# Fitting a nanobody to the edge of a PDZ domain

An exposed protein strand poses a double problem: its backbone needs precisely placed hydrogen-bond partners, while the side chains around it mix oily and charged surfaces. The target here, a PDZ/DHR/GLGF domain protein from Gammaproteobacteria, presents such a strand, flanked by loops and a helix.

Target sequence: MKTIIAALILCFACTGYAGEKGSIGFSGDVAVDGFFNPEIASFKVKEVYADSPAEKAGLMAGDEVLAIEDCEIPGCDTDDAQELMERAPGEELRLKVKTKEGEEKDIVIKVGEPK

Starting nanobody (VHH): EVQLVESGGGLVQPGGSLRLSCAASGFTFSNYWMYWVRQAPGKGLEWVATINKDGSSTYYVDSVKGRFTISRDNAKKSLYLQMNSLRAEDTAVYYCARLIAKHDDDVLENSLFLYRGQGTLVTVSS

Co-folded model of the target and the binder:
Amino acid sequence: MKTIIAALILCFACTGYAGEKGSIGFSGDVAVDGFFNPEIASFKVKEVYADSPAEKAGLMAGDEVLAIEDCEIPGCDTDDAQELMERAPGEELRLKVKTKEGEEKDIVIKVGEPK
Amino acid sequence: EVQLVESGGGLVQPGGSLRLSCAASGFTFSNYWMYWVRQAPGKGLEWVATINKDGSSTYYVDSVKGRFTISRDNAKKSLYLQMNSLRAEDTAVYYCARLIAKHDDDVLENSLFLYRGQGTLVTVSS
């Protein structure tokens, strides 16, 4: 148990992807909960990059992500979220968000070319 | 700004007790799981204990089970670690922590980070 959670944290950190997916165009702050299976507790959009697919789709800084595809937040496993976010250029990524004003809406991002 | 401030460390003899506290601010404390980790001199971080949002589930590394108790008071935005039957091997800097990740552009980072305070030193020595 003690080595399992430390190993999960280290292995997750060691096996991450970098630079293989198309561009989406936003940054966000993610809080994580759990012990054996980490899950997303909250996902808040921090910055939406100018002229990005995220901006064109209507994503705004301060939006809170409530779902990545069918994976609802809070509760979506970090591994599942990562797989769902790995999109090739031209594919679509659907996010459900809650705006600062409290409106829930679907945002469909057409993933761009790698940067 | 998220802040975590640990206190309650000190010098104690083997078999003694200490209670660590962590004051949290800058986030809705009751919405998140909380963690205690420690770092012994010259060693890496070691997970010690975990508590869920309402305190109904707690988890411990085997070496502290039965001796340490994690608890929280959500009204006071505070996390605690009661440490009993202390041993020399428990000597470490203790941190309260929250688990985070970052997303940047085309990658949800798959690295988990411990957001932690400055720590409080516990020394168990004759």
């Amino acid at each position: 148990m003690k080595t399992i959670i430390a190993a999960l944290i280290l292995c997750f950190a060691c096996t991450g992807y970098a630079g293989e997916k198309g561009s989406i165009g936003f940054s966000g702050d993610v809080a994580v909960d759990g012990f054996f299976n980490p899950e997303i507790a909250s996902f808040k959009v921090k910055e939406v990059y100018a002229d990005s697919p995220a901006e064109k789709a209507g994503l705004m800084a301060g939006d809170e992500v409530l779902a990545i595809e069918d994976c609802e937040i809070p509760g979506c496993d970090t591994d599942d979220a990562q797989e769902l976010m790995e999109r090739a250029p031209g594919e679509e990524l659907r996010l459900k968000v809650k705006t600062k004003e409290g409106e829930e809406k679907d945002i469909v991002i057409k993933v761009g070319e790698p940067k | 700004e998220v802040q975590l401030v640990e206190s309650g460390g000190g010098l104690v003899q083997p078999g003694g007790s200490l209670r660590l506290s962590c004051a949290a601010s800058g986030f809705t404390f009751s919405n998140y799981w909380m963690y205690w980790v420690r770092q012994a001199p010259g060693k890496g971080l070691e997970w010690v204990a975990t508590i869920n949002k309402d305190g109904s589930s707690t988890y411990y590394v085997d070496s502290v089970k039965g001796r340490f108790t994690i608890s929280r008071d959500n009204a006071k935005k505070s996390l605690y670690l009661q440490m009993n039957s202390l041993r020399a091997e428990d000597t470490a800097v203790y941190y309260c922590a929250r688990l985070i990740a970052k997303h940047d552009d085309d990658v949800l980072e798959n690295s988990l980070f411990l957001y932690r305070g400055q720590g409080t030193l516990v020394t168990v020595s004759s």

All structures and binding outcomes here are computed, not measured. Residues are numbered sequentially along each chain, without an antibody numbering scheme.

In the starting model, the binder's CDR3 loop pairs with the backbone of target Phe26, Gly28, Val30 and Val32, while CDR1, CDR2 and the framework gather around target Phe35. Each variant is built on the running best, initially the starting design.

## CDR3 between loop and helix

Q: Binder Asp106 rests against target Lys21. Does the D106G variant show enhanced predicted affinity over the running best?

A: Yes, greatly enhanced in the model, and D106G is carried forward. The Gly106 backbone hydrogen-bonds to target Gln82, and the backbone of binder Asp105 to target Lys21. Binder Leu108 trades target Ala81 for Thr78, while binder His103 loses some contacts. Glycine's flexibility probably lets the loop settle more comfortably.

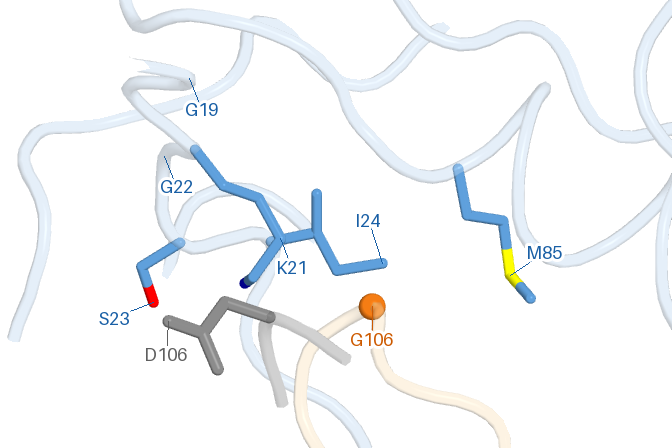
D106G near target Lys21, Gly22 and Met85, with the old side chain gray, the new residue orange and the target blue. Throughout, dashed lines are the polar contacts of just the one model drawn; the text counts only contacts that most of the models share.

## Along the target strand

Q: Binder Tyr32, in CDR1, lies against target Ala31, Ala41 and Ser42 and hydrogen-bonds to that serine. Is the Y32R variant predicted to bind worse than the running best?

A: No, they are comparable, and Tyr32 stays. Arg32 keeps the contact with target Ala31, hydrogen-bonds to the Val32 backbone and forms a salt bridge with Asp33. The new interactions seem to offset those lost.

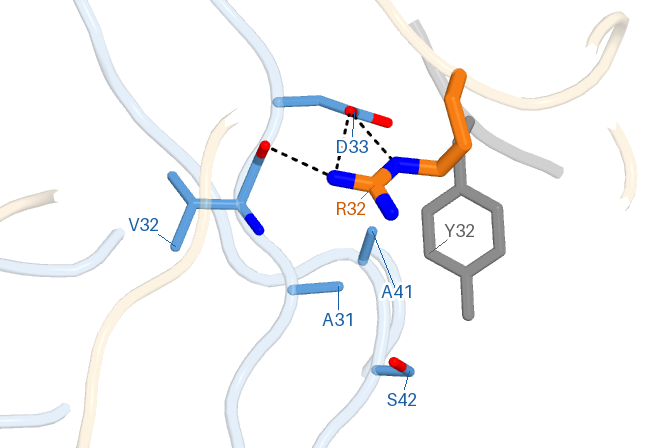
Y32R beside target Ala31, Val32, Asp33, Ala41 and Ser42.

Q: Binder Lys102, in CDR3, only grazes target Gly28. Should I prioritize K102N when choosing which binders to make?

A: No, deprioritize it; predicted binding falls. Asn102 grazes the same glycine, so the contacts offer no explanation. Losing a positive charge near target Asp29 may matter.

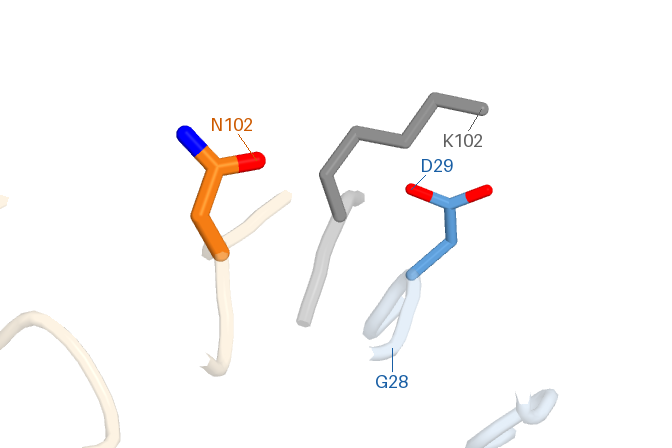
K102N beside target Gly28 and Asp29.

Q: Binder Lys53, in CDR2, makes glancing contact with target Asp33 and Pro74. Does K53M enhance modelled affinity over the running best?

A: No, it diminishes it. Met53 brushes only Asp33. A neutral side chain may forfeit a loose attraction to that acid.

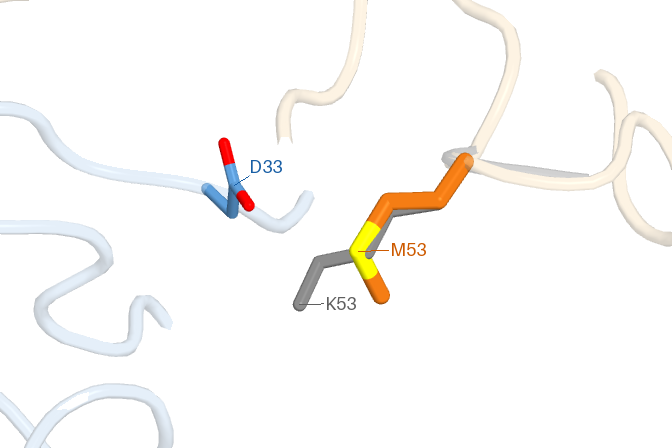
K53M near target Asp33, with the old binder laid onto the new pose.

Q: K53R replaces the same lysine at the fringe of target Asp33 and Pro74. Is this variant expected to bind worse than the running best?

A: Yes, worse, although Arg53 forms a salt bridge with Asp33. Charge alone therefore cannot explain why lysine beats both replacements; its size and shape may also count.

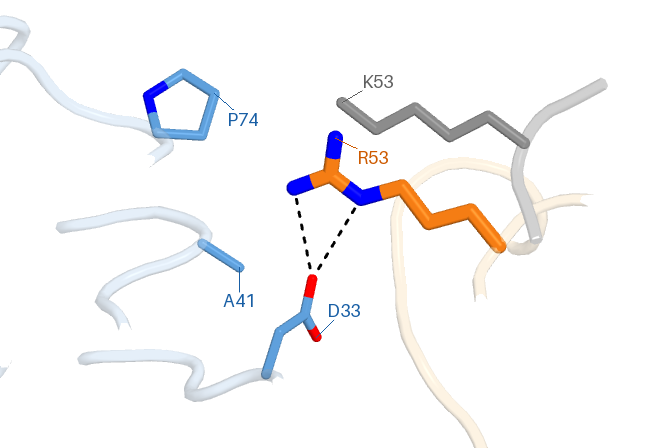
K53R with target Asp33, Ala41 and Pro74.

Q: Binder His103, in CDR3, nestles among target Phe26, Gly28, Phe43 and Met85, pairing backbones with Gly28. Should I prioritize H103S?

A: No, computed binding falls. Ser103 preserves the backbone bond but packs only against Phe43, and binder Ala101 loses its packing with target Val30. Serine is probably too small to fill this hydrophobic hollow.

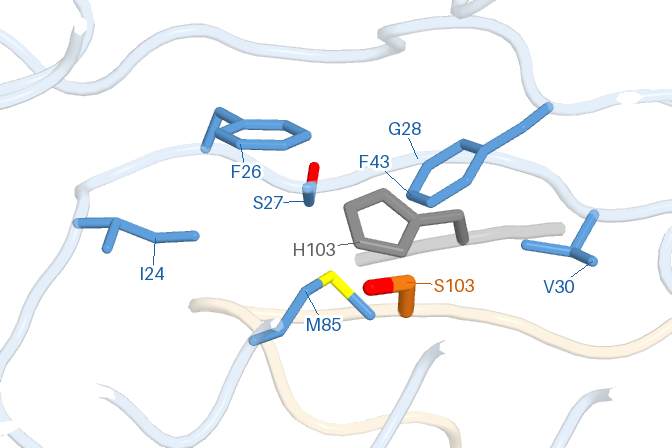
H103S among target Phe26, Gly28, Val30, Phe43 and Met85.

Q: Binder Lys102 has just a light touch on target Gly28. Does the K102Y variant show enhanced predicted affinity over the running best?

A: No, predicted affinity is sharply diminished. The variant cannot be placed reliably on the target, so its contacts are unknown. Like asparagine, tyrosine removes the charge near target Asp29, and its bulk may add a further penalty.

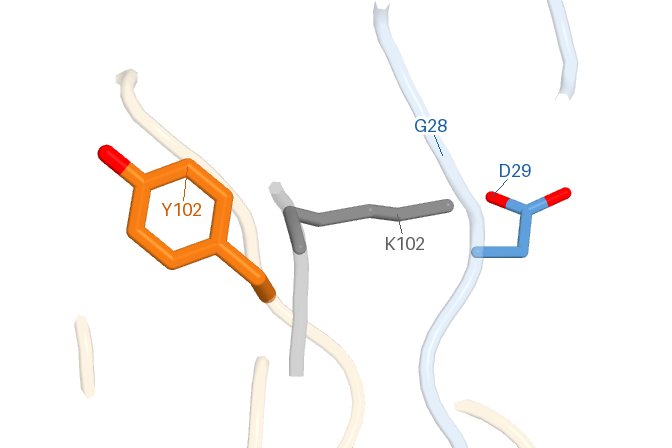
K102Y near target Gly28 and Asp29, with the variant laid onto the earlier design's pose.

Q: Binder Tyr32 covers target Ala31 and Ala41 and bonds to Ser42. Is the Y32N variant worse at binding than the running best in the model?

A: Yes, far worse. Asn32 scarcely reaches target Ala31 and Asp33. Binder Ile100 gains contact with Ala31, but binder Tyr59 and Ala101 stop packing against target Phe35 and Val30, respectively. Asparagine seems too short for a gap that tyrosine and arginine both span.

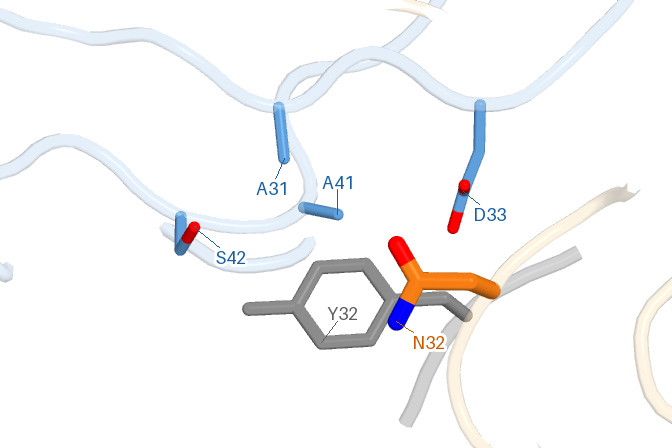
Y32N with target Ala31, Asp33, Ala41 and Ser42.

## The length of CDR3

Q: Binder Leu99 leans on target Val32 and pairs with its backbone. Should I prioritize L99Y?

A: No, deprioritize it; predicted binding drops. Tyr99 keeps both interactions, but packing is lost between binder Tyr32 and target Ser42, and between binder Ala101 and target Val30. The larger ring may unsettle its neighbours.

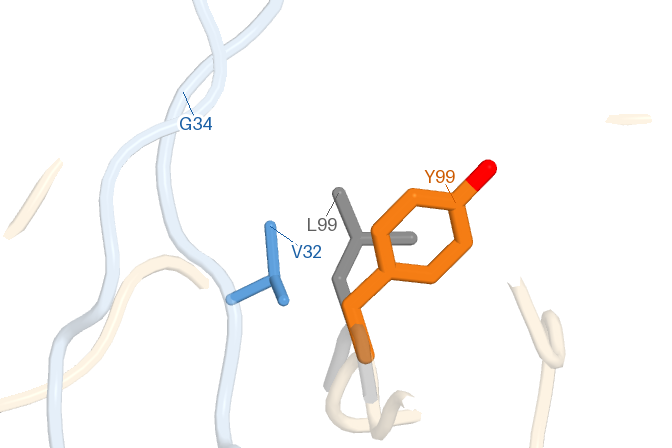
L99Y beside target Val32 and Gly34.

Q: Binder His103 occupies the hollow lined by target Phe26, Gly28, Phe43 and Met85. Does H103Y enhance computed affinity over the running best?

A: No, it diminishes it. Tyr103 retains most of the packing and the backbone bond, and adds target Ser27. However, binder Asp105 and Val107 lose their hold on target Lys21. Since serine also falls short, histidine's intermediate size may suit both the hollow and the adjoining loop.

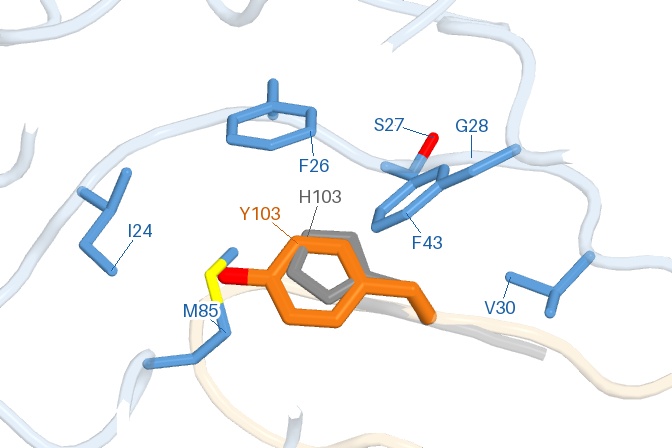
H103Y among target Phe26, Ser27, Gly28, Phe43 and Met85.

Q: The backbone of binder Gly106 hydrogen-bonds to target Gln82. Is the G106S variant predicted to bind worse than the running best?

A: Yes, worse. The pose shifts, and Ser106 bonds to the backbone of target Gly22 instead. Binder Asp105 and Val107 release target Lys21, while binder Leu108 moves from target Thr78 to Ala81 and Gln82. Glycine outranks both serine and aspartate, suggesting that this turn works best without a side chain.

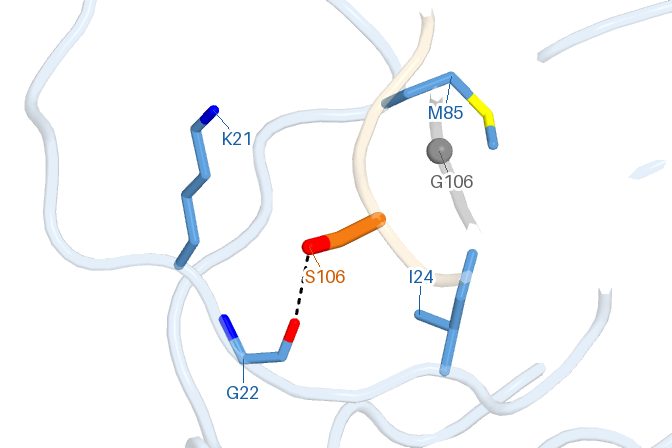
G106S near target Lys21, Gly22, Ile24 and Met85.

Q: Binder Leu114, near the end of CDR3, has no lasting contact with the target. Should I prioritize L114D?

A: Yes, prioritize it; predicted binding rises, and D106G+L114D becomes the running best. Asp114 makes no lasting contact either, and binder Ala101 and Leu112 lose packing with target Val30 and Val32, respectively. The contacts do not explain the gain; an effect on loop shape or overall charge is possible.

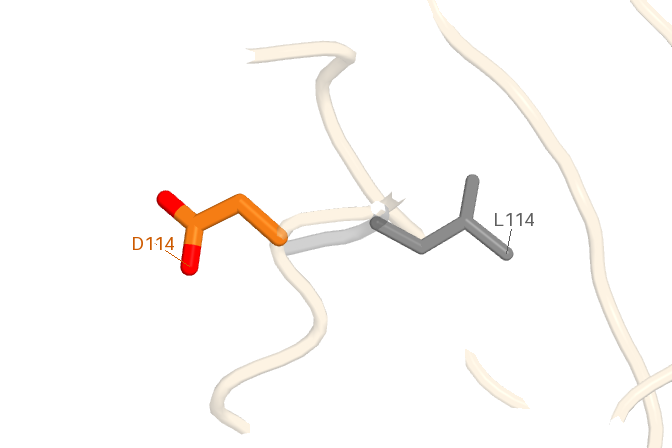
L114D, with no target residue close enough to be drawn.

## Around target Val32

Q: Binder Tyr32 still contacts target Ala31, Ala41 and Ser42, with a hydrogen bond to the serine. Does Y32F enhance modelled affinity over the running best?

A: No, it diminishes it. Phe32 keeps both alanines but loses Ser42, and some CDR3 packing rearranges. The edit removes only a hydroxyl, which suggests that a polar bond matters here.

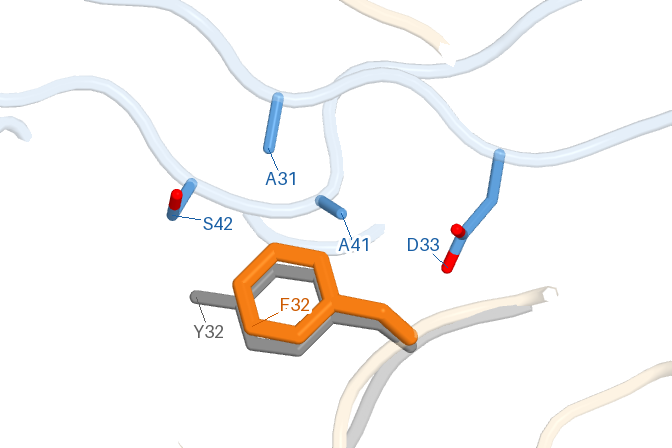
Y32F with target Ala31, Asp33, Ala41 and Ser42.

Q: Binder Leu99 meets target Val32 through both packing and backbone pairing. Is the L99W variant expected to bind worse than the running best?

A: Yes, worse. Trp99 holds Val32 and also reaches target Pro38, and other CDR3 contacts appear. Yet binder Tyr32 loses target Ser42, and binder Leu108 loses target Thr78. As with tyrosine at position 99, the extra bulk may disturb CDR1.

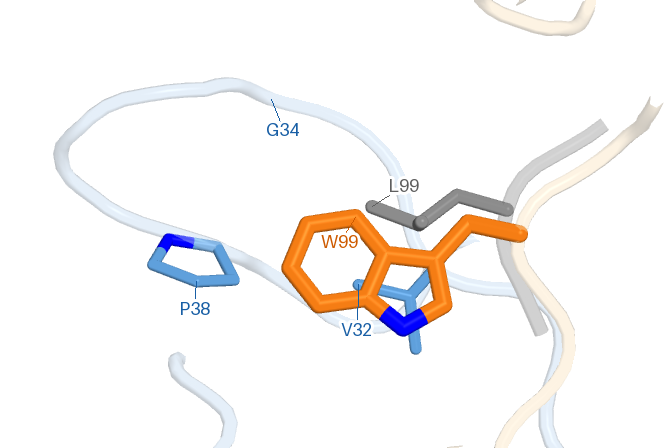
L99W beside target Val32, Gly34 and Pro38.

Q: With Asp114 now in the binder, its Tyr32 sits against target Ala31, Ala41 and Ser42 and bonds to the serine. Should I prioritize Y32R in this background?

A: Yes, predicted binding rises, and Y32R is carried forward. Arg32 again touches target Ala31, bonds to the Val32 backbone and forms a salt bridge with Asp33. Its reach and polar tip probably suit this spot. The same contacts give only a tie alongside binder Leu114, so they do not explain the difference between backgrounds.

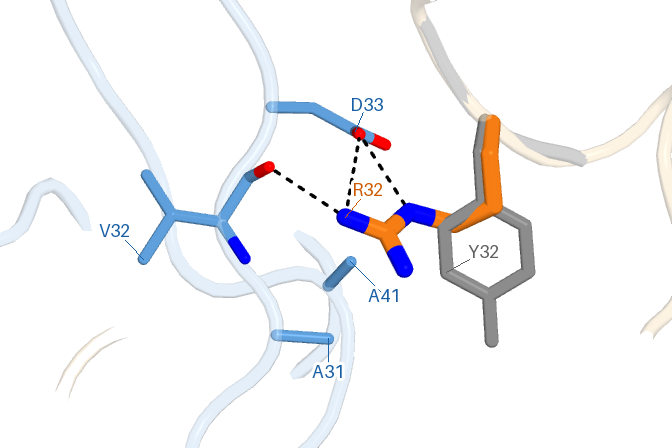
Y32R with target Ala31, Val32, Asp33 and Ala41, with the old binder laid onto the new pose.

## The whole interface

The overall best is Y32R+D106G+L114D. It is predicted to bind far better than the starting design, and its interface is modelled with confidence.

Final sequence: EVQLVESGGGLVQPGGSLRLSCAASGFTFSNRWMYWVRQAPGKGLEWVATINKDGSSTYYVDSVKGRFTISRDNAKKSLYLQMNSLRAEDTAVYYCARLIAKHDDGVLENSLFDYRGQGTLVTVSS

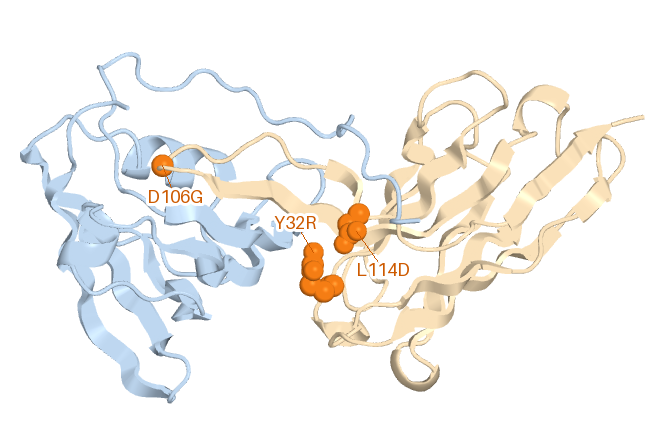
The final complex, with the target pale blue, the binder pale orange and side chains that differ from the start as orange spheres.

The predictions favor a CDR3 that pairs with the target strand through the backbones of binder Leu99, Ala101, His103 and Asp105, with the Asp105 side chain anchored in the target loop from Ser23 to Gly25. Binder Trp33, Trp47 and Tyr59 surround target Phe35, though no variant tests them.

Among binder side chains, the predictions favor a long, hydrogen-bonding residue at 32, with arginine leading once Asp114 is present. They also favor leucine at 99, histidine in the hollow at 103, glycine at 106 and aspartate over leucine at 114. Lysine is preferred at 53 and at 102, where it forms a salt bridge with target Asp29 in the final model.

They argue against large aromatic rings at binder positions 99, 102 and 103, shrinking His103, replacing either lysine, a short or nonpolar residue at 32, and a side chain at 106.